The target, leucyl/phenylalanyl-tRNA--protein transferase: MSRIEPHAIPPELLLKAYRAGIFPMADSRDDPEVFWVEPKMRAILPLEGFHLSRSLARTLRRGKFTVTCNAAFEAVIDACAAPRPGAEESWISARIRESYIGLHEHGHAHSIECWHNGRLVGGLYGVGFARVFCGESMFSREPDASKVALAWLVASLRKVGAELLDCQFTTPHLASLGAVEIPQSQYLQLLSKAQRPYSSGELAAARALADAVGDGLGIGGAGVVKGDAAALGLPAGFAALRAEGAGSSSPGNVIAQSLTHTS

The starting nanobody: QVQLQESGGGLVQAGGSLRLSCAASERTTSRIAMGWYRQAPGKEREFVATIFPNGPADYADSVKGRFTISRDNAKNTVYLQMNSLKPEDTAVYYCAAMLYRRGVEYEYWGQGTQVTVSS

Computed backbone of the complex, before any changes:
């Protein structure tokens, strides 16, 4: 019986690479090897610069999509890796897939999912640590689904005091949403600043947020309480925003309002 | 492995209300997305509602504002509160649990409970 399970990159090694500004890629879906990338130019999405169009805001407020965090991580990465017209191969190999699932199980990779009529219609996933989220990939099966996921991500990152949203490489799609390219040297400076130790005030605020949303709401766990660059509290931020929008028919009002106003 | 049992179906007048229950055999409601589907005679089974672990509910457009899905994790039970019922809501309602793992979708279904809405 042949083994089809590739050697996953150990979660600690993978996280260490991200903390150093390096990420893995493969040449194809079946590639058993990875190569480590440090680009000369890096794309980021400034958290205060997310472009919220009128149509996207309307979609958020109407509640067309139900949005979740960490509800279907495996399904999201598989959807991102799926063949598309003009993109038959993927840098998300079986080894890379298993590596991110391992990182997710350790609390350092997260997904945002969009659902419509019981189907997963869009989402994104990425790596989180300290005040940093590295968006890895996204997909959309209906108009605006990935943009809605990204809007919820940006709002949740702001809620937990994140400072850096990394996109690795820009695309016309990401640029239309506010992504910009910066030199890798500038990226590394932002990355280092975002990983500084937490103050006692920051730790108190993180604990208060975690307490307000409770353990059963998918708190970002040990990383929030550790206070170092161990884990990002994205799930807690997401849960807090959902709680503000209680009355489930339009939780996206809070998201749209937070992205158009400083509140 | 997961066994689901629905209850609460019956005959109700248009404009009335009914509450369906779905008991799960394991601690499912806190770990797996649970939902309701329905099938009217001669039609395909259609999505009604899903409730996610520690989180939101998703509804079919046709029932938004009228139906509410909820859960009680201590009782390992999911509920569907159906208000403002219409004759078009007449169907067999199925409880379902859906799990995606290692590229495979696993589906667990109850036996169904009949809901009949008379005008």
């Amino acid at each position: 019986m042949s083994r089809i399970e590739p050697h996953a990159i150990p979660p600690e090694l993978l996280l260490k690479a991200y903390r150093a500004g390096i990420f893995p890629m493969a040449d194809s879906r079946d590639d058993p090897e990875v190569f480590w990338v440090e680009p000369k130019m890096r794309a980021i999405l400034p958290l205060e610069g997310f472009h919220l169009s009128r149509s996207l805001a309307r979609t958020l407020r109407r509640g067309k999509f139900t949005v979740t965090c960490n509800a279907a991580f495996e399904a999201v990465i598989d959807a991102c890796a799926a063949p598309r017209p003009g993109a038959e191969e993927s840098w998300i190999s079986a080894r890379i897939r298993e590596s991110y699932i391992g990182l997710h199980e350790h609390g350092h990779a997260h997904s945002i999912e969009c659902w419509h009529n019981g189907r997963l219609v869009g989402g994104l996933y990425g790596v989180g640590f300290a005040r940093v989220f590295c968006g890895e990939s996204m997909f959309s099966r209906e108009p605006d689904a990935s943009k809605v996921a990204l809007a919820w991500l940006v709002a949740s990152l702001r809620k937990v005091g994140a400072e850096l949203l990394d996109c690795q490489f820009t695309t016309p799609h990401l640029a239309s949403l506010g992504a910009v390219e910066i030199p890798q040297s500038q990226y590394l400076q932002l990355l280092s600043k975002a990983q500084r130790p937490y103050s006692s005030g920051e730790l108190a605020a993180a604990r208060a947020l975690a307490d307000a949303v409770g353990d059963g709401l998918g708190i970002g766990g040990a990383g929030v309480v550790k206070g170092d660059a161990a884990a990002l509290g994205l799930p807690a931020g997401f849960a807090a925003l959902r709680a503000e929008g209680a009355g489930s028919s339009s939780p996206g009002n809070v998201i749209a309002q937070s992205l158009t106003h400083t509140s | 492995q997961v066994q689901l049992q629905e209850s609460g179906g019956g005959l109700v007048q248009a404009g009335g209300s009914l509450r369906l229950s779905c008991a799960a055999s394991e601690r499912t409601t806190s770990r797996i997305a649970m939902g309701w589907y329905r099938q009217a005679p001669g039609k395909e089974r259609e999505f009604v509602a899903t409730i996610f672990p520690n989180g939101p509910a998703d509804y079919a457009d046709s029932v938004k504002g009228r139906f509410t899905i909820s859960r009680d994790n201590a009782k390992n039970t999911v509920y569907l509160q159906m208000n403002s019922l219409k004759p078009e809501d007449t169907a067999v309602y199925y409880c379902a649990a859906m799990l995606y793992r290692r590229g495979v979708e696993y589906e667990y279904w109850g036996q169904g409970t009949q809901v009949t809405v008379s005008s």

Residues are numbered sequentially along each chain, not by an antibody scheme. All structures and binding outcomes here were computed, and none is an experimental measurement.

The site spanned target strand residues T66, T68 and W115, the N117–G118 loop and a helix bearing E74, A75 and D78. The nanobody's CDR2 lay against the strands, its framework met the loop, and CDR3 reached the helix.

## Trial 1: N54E+P56T

With N54E+P56T in CDR2, computed binding went up, making this the running best. T56 kept proline's packing against target T68 and added a hydrogen bond to target R242, which E54 also brushed. A hydroxyl and an acid plausibly suit that arginine, but neither mutation was tested alone.

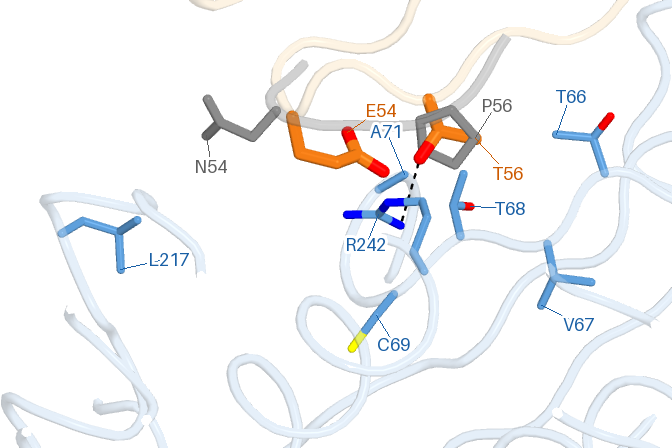
N54E+P56T near target T68 and R242, with old side chains gray, new ones orange and target residues blue. These views use one predicted model apiece and draw its polar contacts as dashes; the text goes by what most predictions agree on, which may be fewer bonds.

## Trial 2: E54M+D58E+R102Y

Computed binding went down sharply with E54M+D58E+R102Y. The pose shifted, with M54 against target L217, E58 against target T66 and N117, and Y102 against target R97. Binder Y100 lost its hydrogen bond to target D78, a possible cost that cannot be assigned to one mutation.

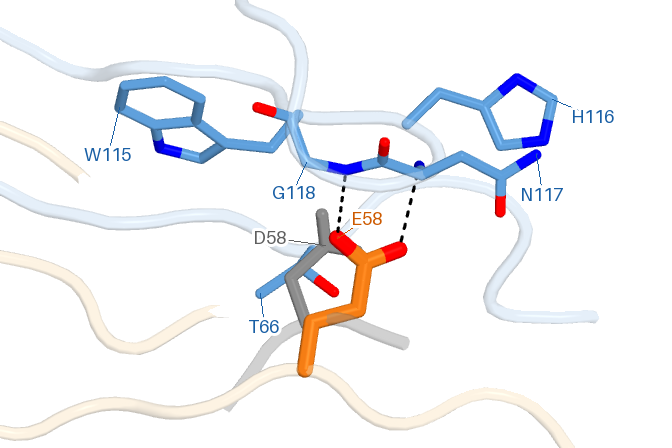
D58E beside target T66, N117 and G118.

## Trial 3: A33S+M34K+R101E

A33S+M34K+R101E sent computed binding down. Neither CDR1 position held a steady target contact before or after, and position 101 lost only a faint touch on target E74. The contacts do not explain the decline.

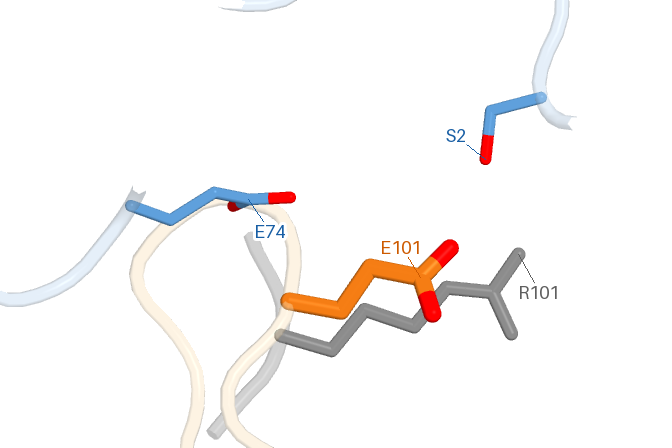
R101E with target S2 and E74.

## Trial 4: G103R

After G103R in CDR3, computed binding went down. Where glycine had only grazed the target, arginine made a backbone hydrogen bond to target E74 and pressed against the like-charged target R97. Binder Y100 lost its hydrogen bond and much of its packing on the helix, which may have outweighed the new contacts.

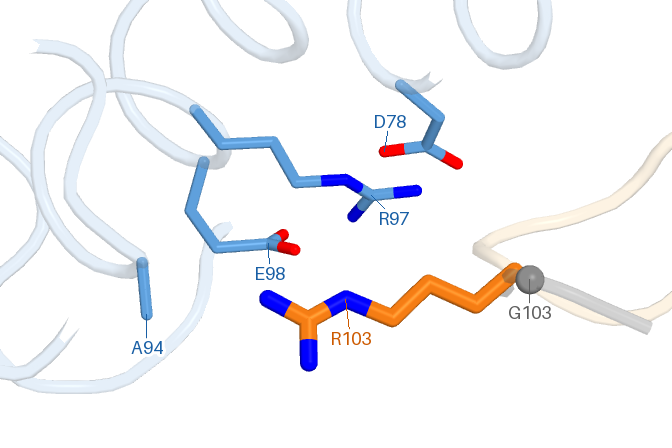
G103R near target D78 and R97.

## Trial 5: E54W+D58E

E54W+D58E took computed binding far down. The variant could not be placed reliably on the target, so its contacts are unknown. Both side chains grew, and crowding at CDR2 is one possibility.

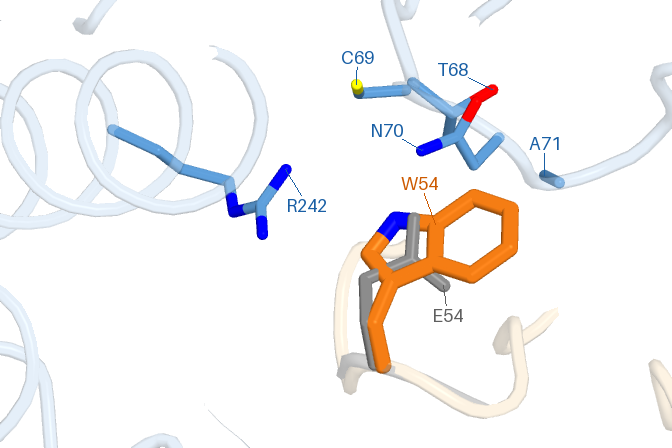
E54W laid onto the earlier design's pose, near target T68, A71 and R242.

## Trial 6: Y100F+R102T+G103R

Computed binding went down for Y100F+R102T+G103R. Lacking tyrosine's hydroxyl, F100 could not hydrogen-bond to target D78, and it left the helix for target A72. T102 kept the backbone bond to target E74, while R103 found no stable partner. The loss at position 100 is a plausible cause, though not an isolated one.

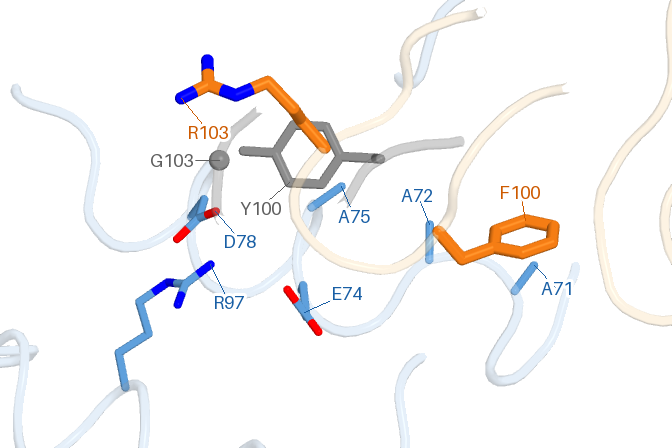
Y100F+G103R with target A72, E74, A75 and D78.

## Trial 7: R31L+M98L+E107W

R31L+M98L+E107W moved computed binding up and became the running best. None of these positions had made steady contact; now L98 grazed target W115 and W107 grazed target G118. The benefit may have been indirect, since binder I32 gained packing on target A72 and W115, and binder D58 gained a hydrogen bond to the backbone of target N117.

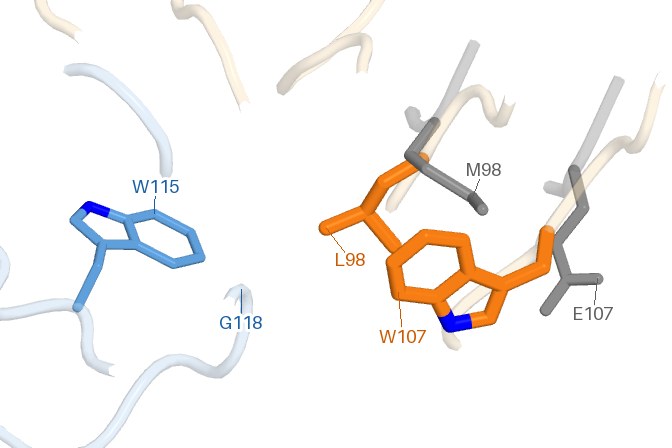
M98L+E107W near target W115 and G118.

## Trial 8: G103R

On the new running best, G103R left computed binding about level and was not kept. Arginine replaced glycine's faint contacts with a salt bridge to target D78, but again lay against target R97, so attraction and repulsion may have cancelled. Unlike in trial 4, binder Y100 kept its contacts.

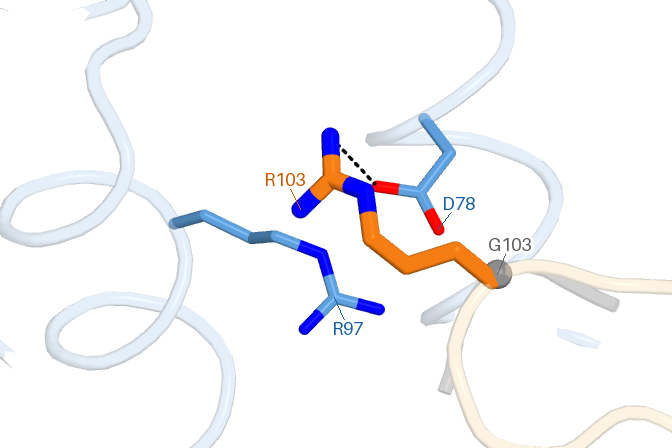
G103R with target D78 and R97.

## Trial 9: D58H

D58H alone drove computed binding steeply down. Histidine kept hydrogen bonds to target T66 and N117 and added packing on target H116, but lost the bond to the backbone of target G118. Its ring may have been too bulky beside this loop.

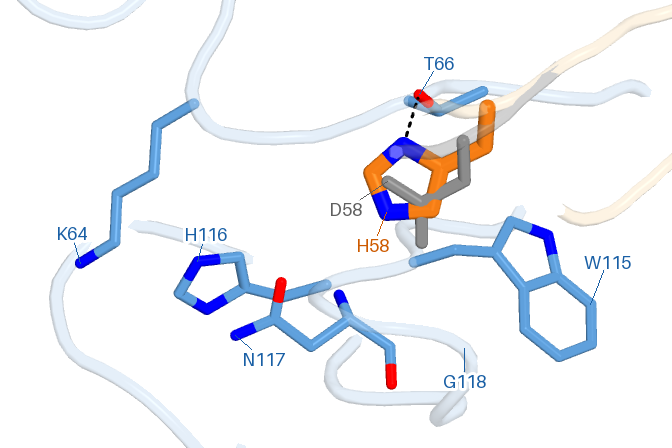
D58H beside target T66, H116, N117 and G118.

## Trial 10: Y100F+R101I+G103D

With Y100F+R101I+G103D, computed binding went far down. F100 settled against target A75, W115 and L120, giving up the hydrogen bond to target D78. I101 had no lasting contact, D103 rested on target A79, and binder R102 came near the like-charged target R97. Both the lost bond and repulsion could have contributed.

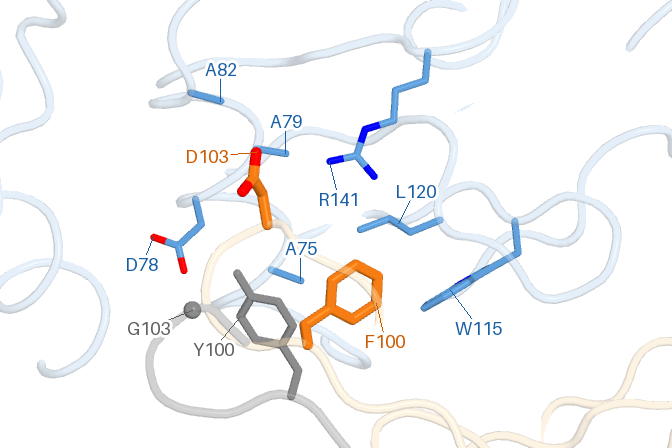
Y100F+G103D among target A75, D78, A79 and W115.

## Trial 11: I32Y+F52Y

I32Y+F52Y brought computed binding down. Y32 traded target W115 for A75, while Y52 left target T68 and hydrogen-bonded to the backbone of target G118. The pose shifted and binder D58 lost both bonds to the target loop, suggesting that the larger side chains fitted poorly.

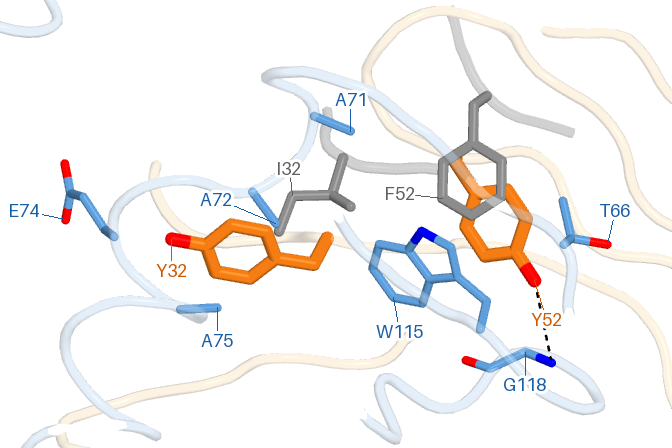
I32Y+F52Y with target A72, A75, W115 and G118.

## Trial 12: F52Y

For F52Y alone, computed binding also went down. The ring kept its packing on target T68 and W115 and added T66, yet binder D58 again lost both loop bonds. The extra hydroxyl seemed to unsettle its surroundings without gaining a hydrogen bond to the target.

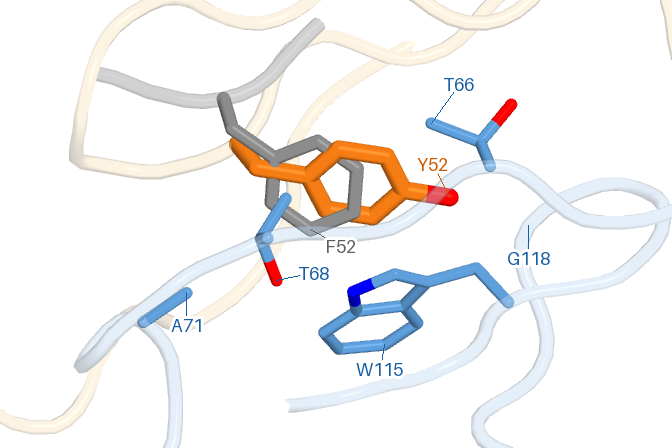
F52Y against target T66, T68 and W115.

## Trial 13: F52M+A57G

Computed binding went down a long way with F52M+A57G. Methionine retained target W115 but exchanged T68 for A71, while position 57 still only skimmed target T66. Losing the flat aromatic ring, loosening CDR2 with glycine, or both might account for the drop.

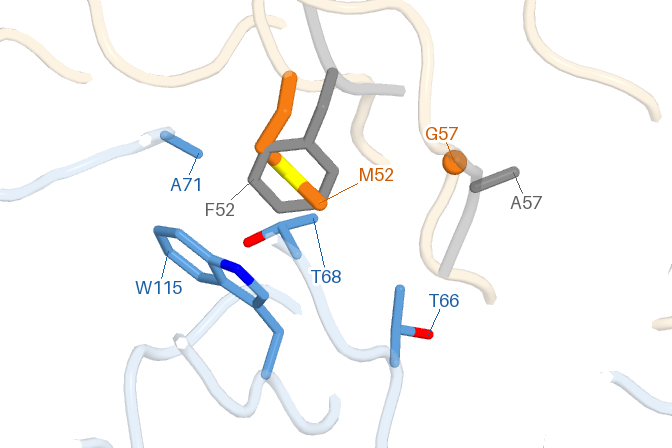
F52M+A57G near target T66, T68, A71 and W115.

## Trial 14: D58S

D58S sent computed binding up and became the running best. Serine kept the hydrogen bond and packing on target T66, and binder L98 now packed against target W115. Both bonds to the target loop disappeared, so their loss alone probably did not explain earlier declines. Given the results with histidine and, less cleanly, glutamate, a short side chain appeared to fit best.

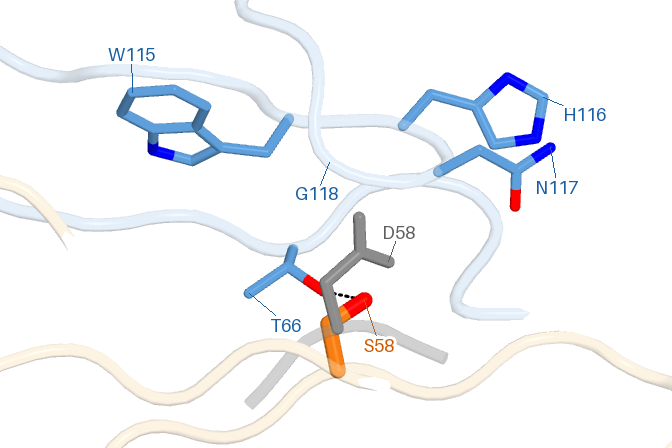
D58S beside target T66, W115, N117 and G118.

## Trial 15: R102S+G103R

R102S+G103R left computed binding essentially unchanged, and the running best stood. S102 lost the backbone hydrogen bond to target E74. R103 again formed a salt bridge with target D78, perhaps offset by its closeness to target R97.

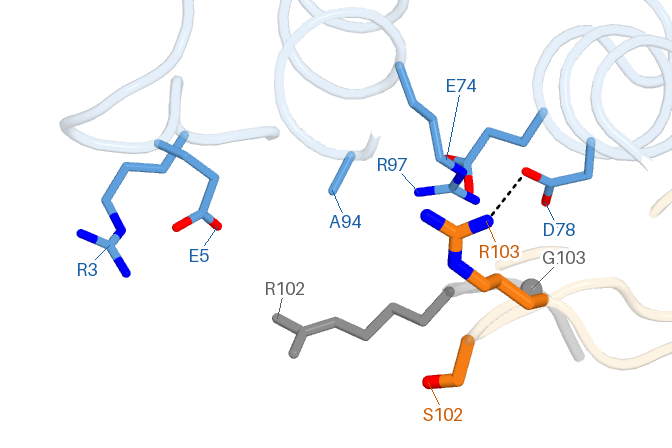
R102S+G103R near target E74, D78 and R97.

## The resulting design

The overall best came from trial 14 and carried R31L+N54E+P56T+D58S+M98L+E107W. Its computed binding was far above the start's, and its interface was predicted with confidence.

Its sequence: QVQLQESGGGLVQAGGSLRLSCAASERTTSLIAMGWYRQAPGKEREFVATIFPEGTASYADSVKGRFTISRDNAKNTVYLQMNSLKPEDTAVYYCAALLYRRGVEYWYWGQGTQVTVSS

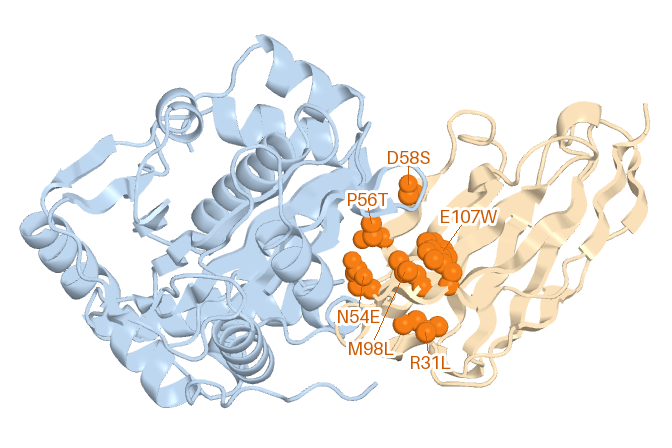
The final complex, with the target pale blue, the binder pale orange and side chains changed from the start as orange spheres.

## What the target wants

On the target strands, the predictions favored phenylalanine at binder position 52, against T68 and W115, with aliphatic binder residues I32 and L98 also packing on that tryptophan. They favored small hydroxyl side chains nearby: S58 bonding to target T66 and, with less direct evidence, T56 bonding to target R242. Framework F47 covered the target's N117–G118 loop.

On the helix, they favored binder Y100 with its hydrogen bond to target D78 intact, although phenylalanine was only tried alongside other mutations. Binder R102 reached target E74 through its backbone.

The predictions argued against enlarging binder position 58, replacing F52 or displacing Y100. Arginine at binder position 103, beside target R97, brought no predicted gain.